Designing a minibinder against an iron-sulfur cluster assembly protein

How does a small helical protein grip a surface that is part greasy strand, part glycine-rich loop and part polar helix? Strand side chains offer hydrophobic packing, loops expose backbone groups that must trade water for a new partner, and charged residues can attract or repel. This is the problem posed by our target, an iron-sulfur cluster assembly protein.

The target sequence: MFTRLLRPGLQNSARLTTKRLYHPKVIDHYTNPRNVGSLDKKLPNVGTGLVGAPACGDVMKLQIQVDDSGVIENVKFKTFGCGSAIASSSYMTELVRGKTLEDAARIKNTEIAKELSLPPVKLHCSMLAEDAIKAAIKDYQTKRKSTVLH

The starting binder, 65 residues in three helices: MSDEEIRRIFEEMLRDAKEMYPELGMSREEMLMGMYEHMFALYMAGQFSDDDYRRLLRLFLRYAQ

Predicted starting complex, target first:
Amino acid sequence: MFTRLLRPGLQNSARLTTKRLYHPKVIDHYTNPRNVGSLDKKLPNVGTGLVGAPACGDVMKLQIQVDDSGVIENVKFKTFGCGSAIASSSYMTELVRGKTLEDAARIKNTEIAKELSLPPVKLHCSMLAEDAIKAAIKDYQTKRKSTVLH
Amino acid sequence: MSDEEIRRIFEEMLRDAKEMYPELGMSREEMLMGMYEHMFALYMAGQFSDDDYRRLLRLFLRYAQ
């Protein structure tokens, strides 16, 4: 019963227990997510990656703004999902900011999962973040090719 | 938070969800599940007082039915 599990007293206990079980970095990203928001996807220097995990309902939109040197200068995300999905998105934005597209494309979900100490049942959240950056880079490269031909 | 602020947060959340989920070919049921998990995650993160969360959840449940 959803209402029973959502009662404030029980929820407060769950929140305290959760904080004791997770590493400080997960708690930090979970409670203070970085780079939440969006960029104008119509801009030629913005790549947008929108990915989702059917059956669980997690979705992630990651947007990168790339400078003339091929470096990611700005990153924004919006996510629907659990705390691990929020933390994975938030950490991914910090990993890719300041990196070249080549370096950002090499980031693996295992790096995210290890840093955040994600339990096995939450590993899909780190996989979704990897998929999001790859989709964002692909979108940017497609737009860049079109702009150069123009 | 005021009732107007809570309503604005829910409407923004719903607008974002209605934009993102259909583009991915995901169902209404998947959208509602993701929205619910997200609201609970924000509550657990301390973004809402108990009263704020209760009012947000009431708006969600009304929409979901």

All structures and outcomes here are computed rather than measured, reflecting how a structure prediction rates each variant's interface. Each step changes binder residues in the baseline, the best design so far.

What happens with A17→M and E30→A? A17, in the first helix, rests on target F80, and E30, in the second, lies against target P54. The modelled interface improves, and both changes enter the baseline. M17 still meets F80, A30 only grazes the target loop, and binder M26 gains contact with target G52. Fuller hydrophobic cover of F80 may help, as may removing a charge beside proline, but the effects cannot be separated.

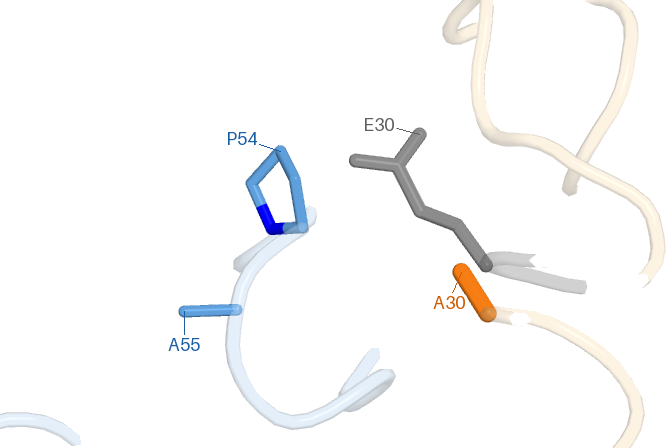
E30→A near target P54 and A55, with the old side chain gray, the new one orange and target residues blue. Each close-up shows one of several predicted models, with close polar atoms joined by dashes; the text follows the consensus of the predictions, so the two can differ.

What about A41→T, where a second-helix alanine touches target C82? It is predicted to be beneficial and is carried forward. Threonine reaches target Y30 and I86 as well, and hydrogen bonds to the backbone of G81 and G83. Its methyl and hydroxyl probably suit a niche that mixes nonpolar side chains with exposed backbone.

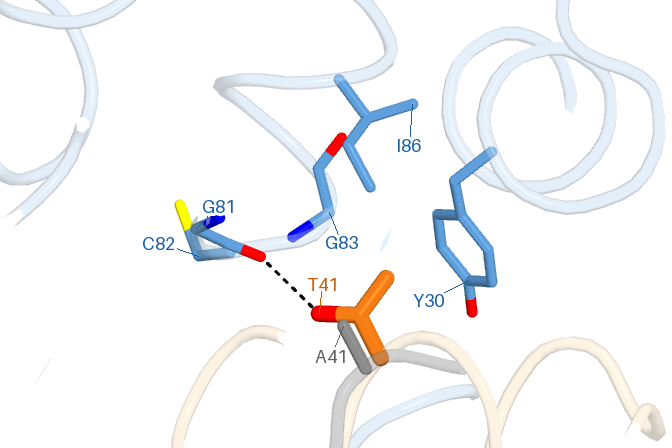
A41→T among target Y30, G81, C82, G83 and I86.

How do E37→K and Y53→F fare? E37 sits against target G81, and Y53, in the third helix, against target Q11. The pair is predicted to be neutral, so the baseline stays. K37 forms a salt bridge with target D58 and a hydrogen bond to the C56 backbone, while F53 leaves Q11 and binder F40 loses some packing. Gains and losses may cancel.

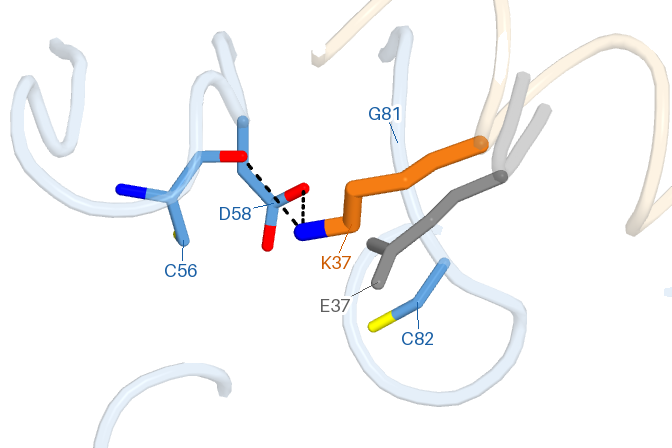
E37→K beside target C56, D58, G81 and C82.

What does L57→F do to a third-helix leucine nestled against target L5 and L6? It underperforms in silico and is dropped. The ring finds no lasting partner, and binder F40 comes away from target A14, R15 and T18. Leucine's shape probably matters here beyond its hydrophobicity.

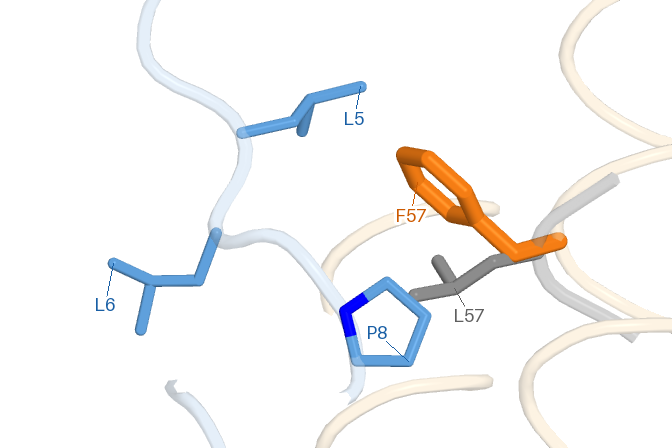
L57→F near target L5, L6 and P8.

And H38→R, where a second-helix histidine leans on target F80 and hydrogen bonds to the G81 backbone? The modelled interface deteriorates sharply. Arginine still touches F80 and bonds to G81 through its own backbone, but binder M13, M26 and Y36 lose contacts. The long, charged side chain may disturb the packing around F80.

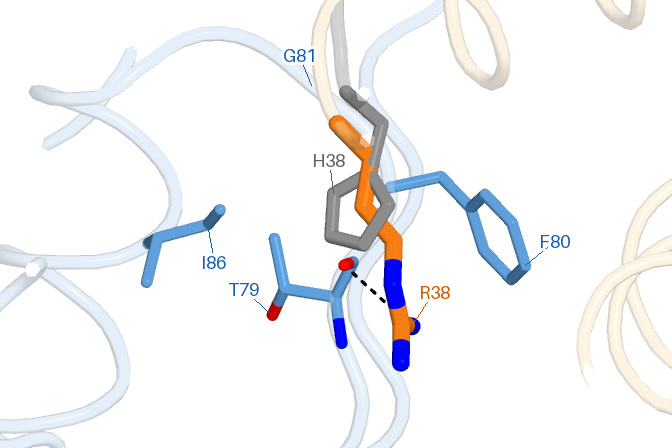
H38→R beside target T79, F80, G81 and I86.

What follows from F40→Q, given that this second-helix ring lies across target A14, R15 and T18? The change is predicted to be deleterious. Glutamine holds no steady contact, and binder T41 loses its bond to target G83. A flexible amide seems a poor substitute for a flat nonpolar face against this helix.

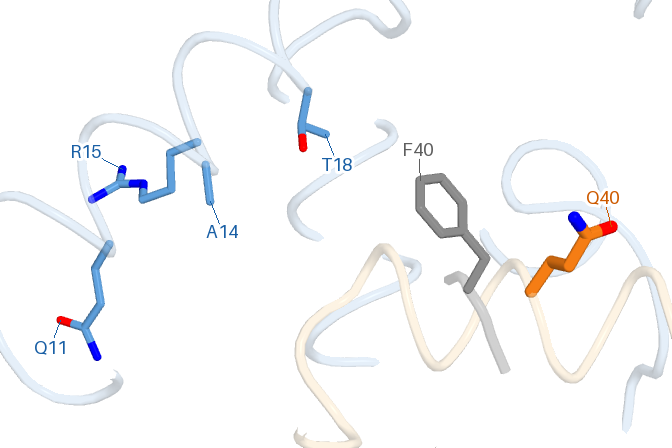
F40→Q near target Q11, A14, R15 and T18.

How does the second helix take G34→I with Y36→W? G34 only skims target C56, G57 and G81, while Y36 touches target L5. The pair is predicted to destabilize the complex greatly. I34 contacts target G57, V59 and F80, but binder Y21 loses its hold on G57 and V59, and W36 has no steady partner. Isoleucine may be taking the space Y21 needs, though tryptophan could share the blame.

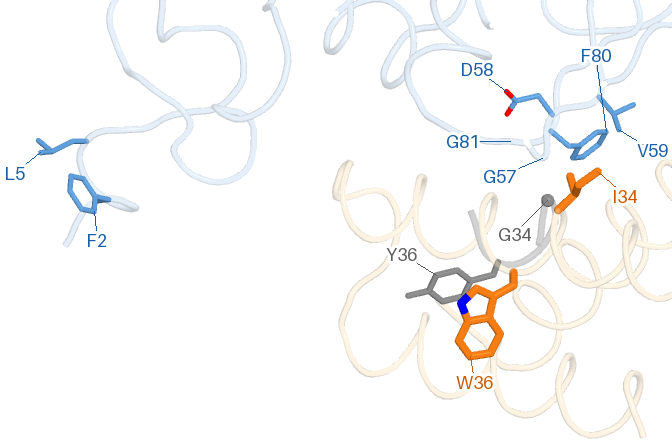
G34→I and Y36→W with target F2, L5, G57, V59 and F80.

What of Y21→W with E37→L? Y21, in the first helix, covers target G57 and V59 and hydrogen bonds to the G57 backbone, while E37 touches target G81. This variant underperforms badly in silico. W21 merely brushes V59, and although L37 stays on G81, binder H38 loses its bond there. Tryptophan probably cannot reproduce the geometry of tyrosine's hydroxyl, but this step does not isolate it.

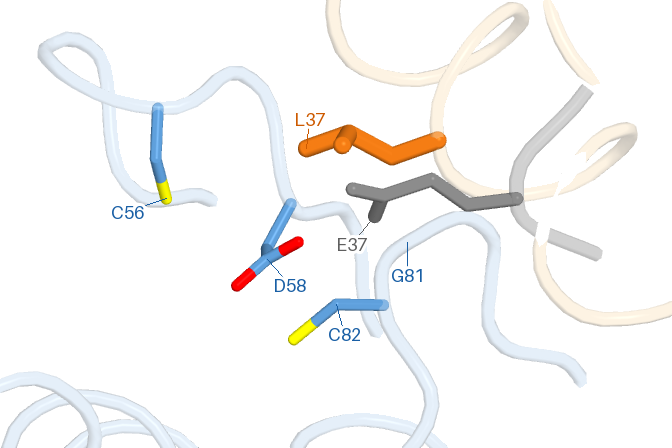
E37→L beside target C56, D58, G81 and C82.

Where do A45→Q and R58→A lead? A45, late in the second helix, fits against target Y30 and T31, and R58, in the third, hardly reaches target L6. Together they are predicted to be strongly deleterious. Q45 bonds to the Y30 backbone but gives up T31, A58 has no steady contact, and binder F40 slips off target R15 and T18. Extra bulk at 45 may lever the helix away.

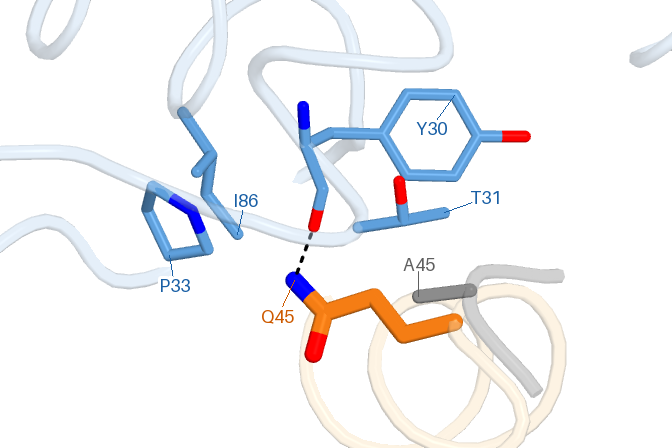
A45→Q near target Y30, T31, P33 and I86.

What if M13→F, on target F80, accompanies F60→L, on target F2? The modelled interface deteriorates markedly. L60 keeps the third helix on F2, but in the first helix F13 scarcely meets F80, and binder Y43 and M44 shed contacts. A rigid ring may fit less readily than flexible methionine, although either change could be responsible.

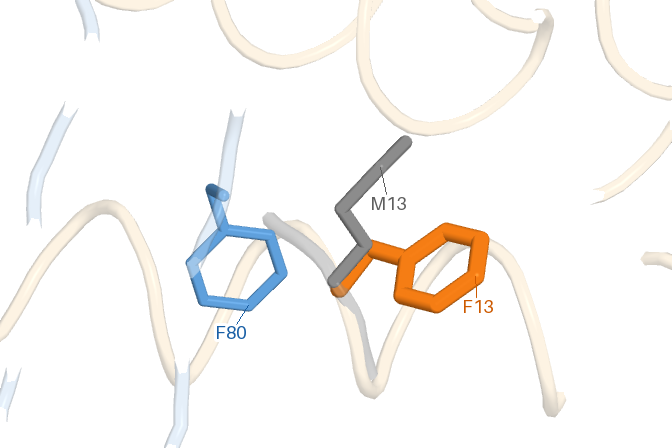
M13→F beside target F80.

How about Y21→F with E37→R, replacing the tyrosine bonded to target G57 and the glutamate on target G81? In silico, the variant underperforms by a wide margin. F21 retains target V59 but loses G57. R37 pairs with target D58 and bonds to the C56 backbone, yet approaches the like charge of target K122. Since lysine made similar bonds in a neutral step, the missing hydroxyl is the likelier cause, with repulsion possibly contributing.

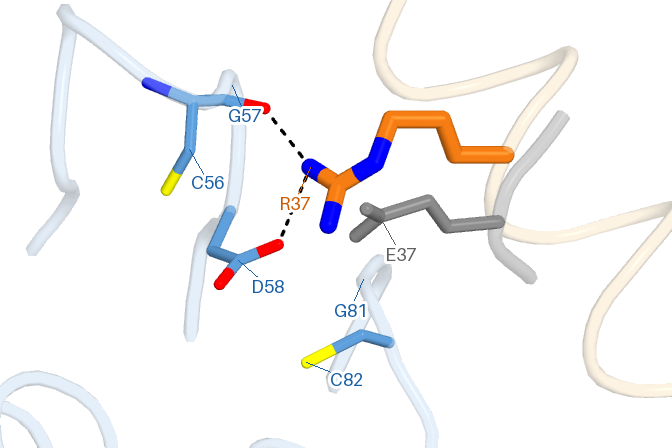
E37→R near target C56, G57, D58 and G81.

What does M26→R bring to the binder loop, where methionine spreads over target G52, P54, G57 and V59? It is predicted to destabilize the complex severely. Arginine exchanges that packing for a hydrogen bond to the backbone of target A53, and binder Y21 and M33 lose contacts too. This patch appears to need nonpolar cover.

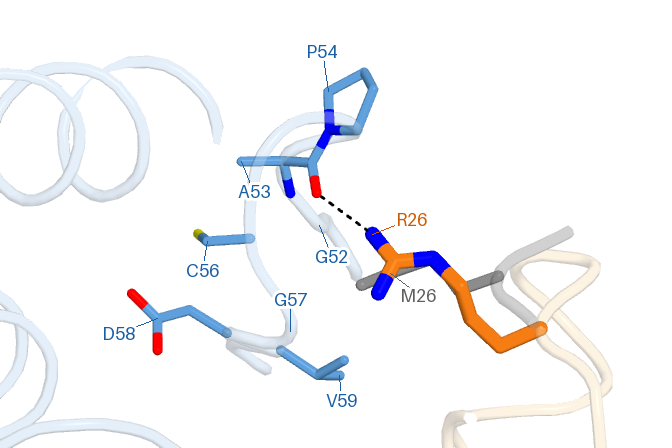
M26→R among target G52, A53, P54, G57 and V59.

What should we expect of E23→I and M44→V? E23, in the first helix, touches target L50, while M44, in the second, spans target R15, T18, K19, Y22 and Y30. The pair is predicted to be deleterious. I23 stays on L50, and V44 keeps every partner except Y22. Valine's shorter reach is a plausible cause, though it is not tested alone.

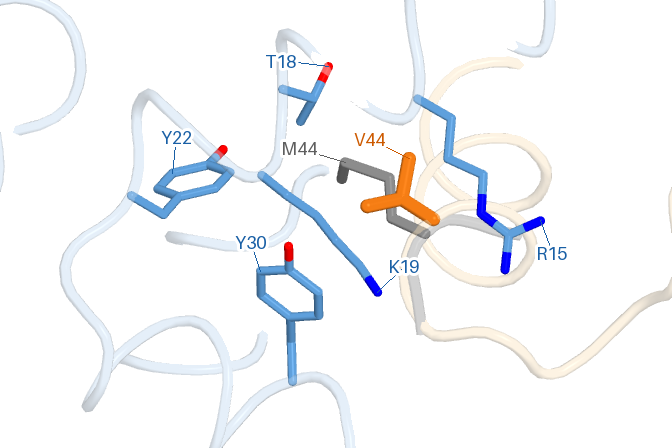
M44→V among target R15, T18, K19, Y22 and Y30.

And Y43→H with R58→W? Y43, in the second helix, lies along target Q11, N12 and R15, whereas R58 just grazes target L6. The modelled interface deteriorates. H43 hydrogen bonds to R15 but leaves Q11 and N12, W58 finds no steady partner, and binder F40 and M44 lose target T18. The smaller ring may cover too little of the target helix.

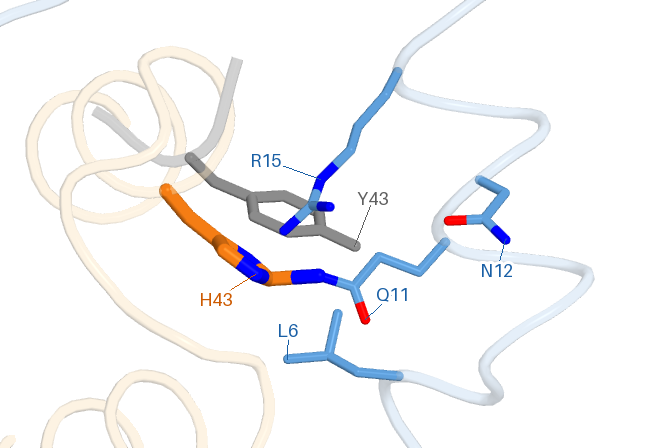
Y43→H near target L6, Q11, N12 and R15.

What comes of F40→Y with T41→A? F40 covers target A14, R15 and T18, and T41 touches target Y30, C82 and I86 while bonding to G81 and G83. The combination is predicted to be highly deleterious. The binder shifts on the target, Y40 disengages, and A41 keeps only C82. Undoing the earlier threonine gain probably explains part of this, while tyrosine's share is unknown.

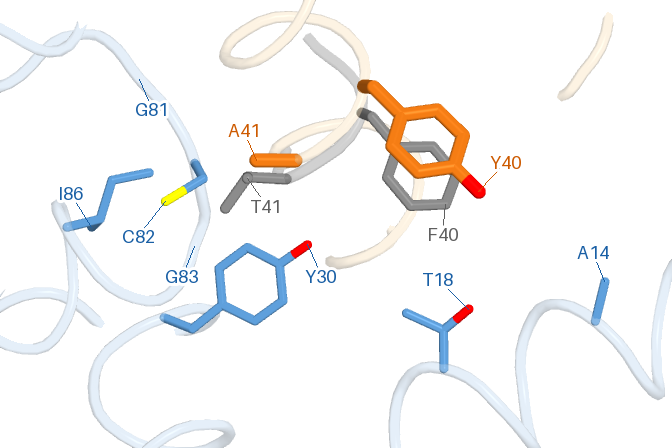
T41→A and F40→Y with target A14, T18, Y30, C82 and I86.

How does M13→R fare, where methionine rests on target F80? It is predicted to destabilize the complex substantially. Arginine still touches F80, and only the packing of binder M44 on target K19 disappears, so the contacts do not explain so large an effect. Partly burying a charge may be costly.

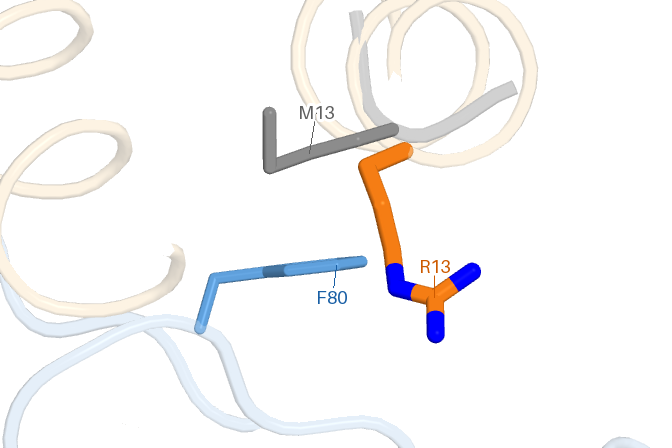
M13→R beside target F80.

What about E19→N and E23→L in the first helix, where E19 hardly meets target K41 and E23 touches target L50? The step is predicted to be neutral and is not kept. N19 has no steady contact and L23 remains on L50, suggesting that neither charge is essential.

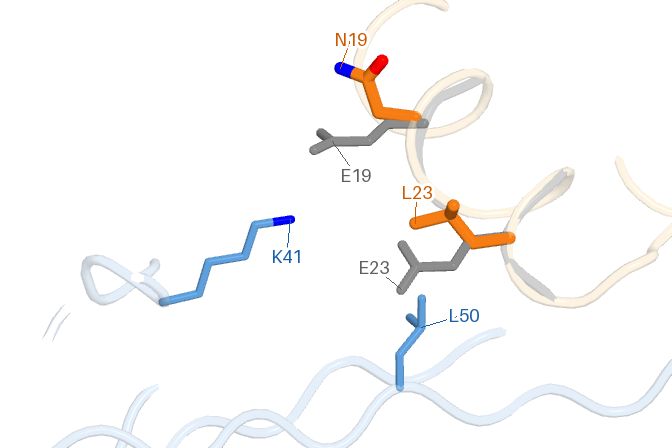
E23→L and E19→N near target K41 and L50.

What happens with D16→E and M33→R? D16, in the first helix, forms a salt bridge with target K78 and touches F80, while M33, in the second, lies on target C56. This variant outperforms the baseline in silico and replaces it. E16 keeps both partners, and R33 hydrogen bonds to the backbone of target P54 and A55. Glutamate's reach may ease the salt bridge, and arginine suits exposed carbonyls, but neither can claim the credit alone.

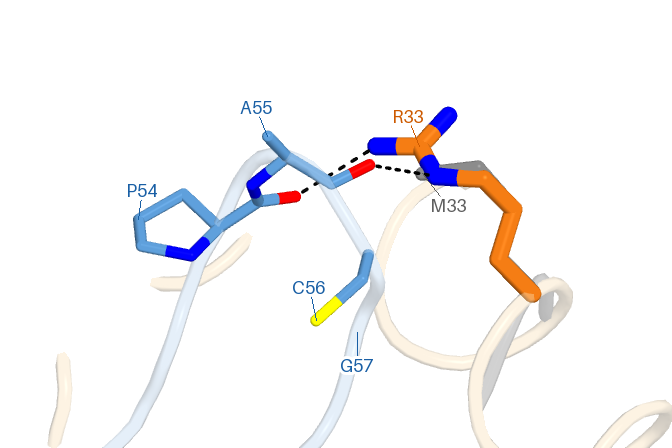
M33→R beside target P54, A55, C56 and G57.

What, then, of R33→M with H38→T, given that R33 bonds to target P54 and A55, and H38 engages target F80 and G81? The modelled interface is essentially unchanged in quality, so the baseline stands. M33 returns to target C56, and T38 touches F80 while bonding to G81 through both backbone and side chain. Either R33 matters little or threonine makes up for its loss.

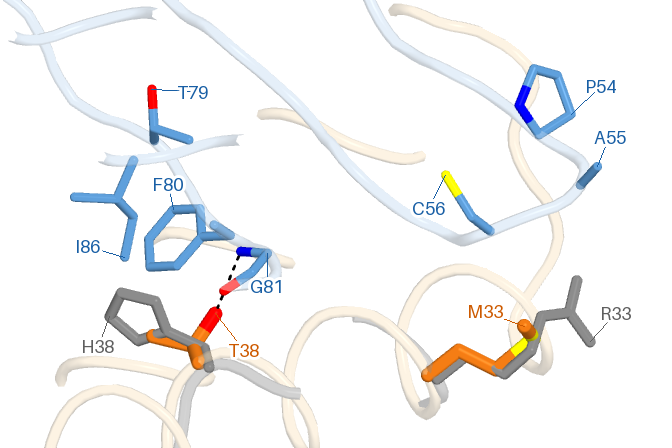
H38→T and R33→M with target P54, A55, C56, F80 and G81.

The best design carries D16→E, A17→M, E30→A, M33→R and A41→T. It far outperforms the starting binder in silico, and its interface is predicted with confidence.

Its sequence: MSDEEIRRIFEEMLREMKEMYPELGMSREAMLRGMYEHMFTLYMAGQFSDDDYRRLLRLFLRYAQ

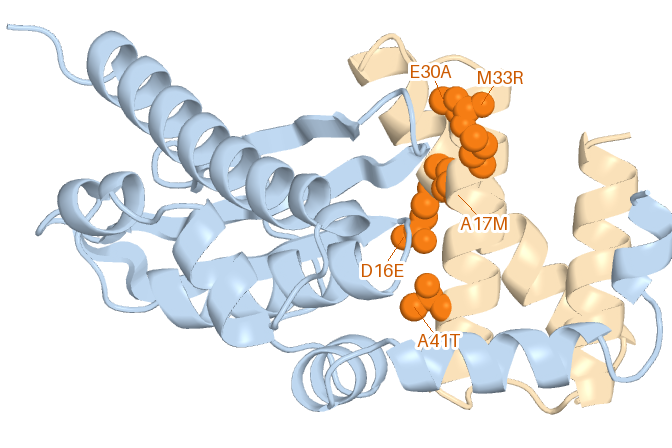
The whole final complex, with the target pale blue, the binder pale orange and side chains that differ from the start as orange spheres.

So what does this target want from a binder? On its strands, the predictions favor flexible nonpolar cover: binder M13, M17 and M20 around target F80, and binder L24 and M26 over target V59, with an acid at binder position 16 facing target K78. On its loops, they favor well-placed hydrogen bonds to backbone, from binder Y21 to target G57 and from binder T41 to target G81 and G83. That threonine is the only gain traced to a single change. Histidine, and perhaps threonine, suits binder position 38, and arginine at 33 may be optional. Against the target's helices, they favor binder F40 and Y43 as aromatic faces, a long M44, a small A45 and leucine at 57.

The predictions disfavor arginine at binder positions 13, 26 and 38, glutamine at 40 and phenylalanine at 57. Paired changes also caution against replacing Y21 or adding bulk at 34 and 45, while positions 19 and 23 look more tolerant. In these models, a new hydrogen bond or salt bridge seldom repays the loss of packing around it.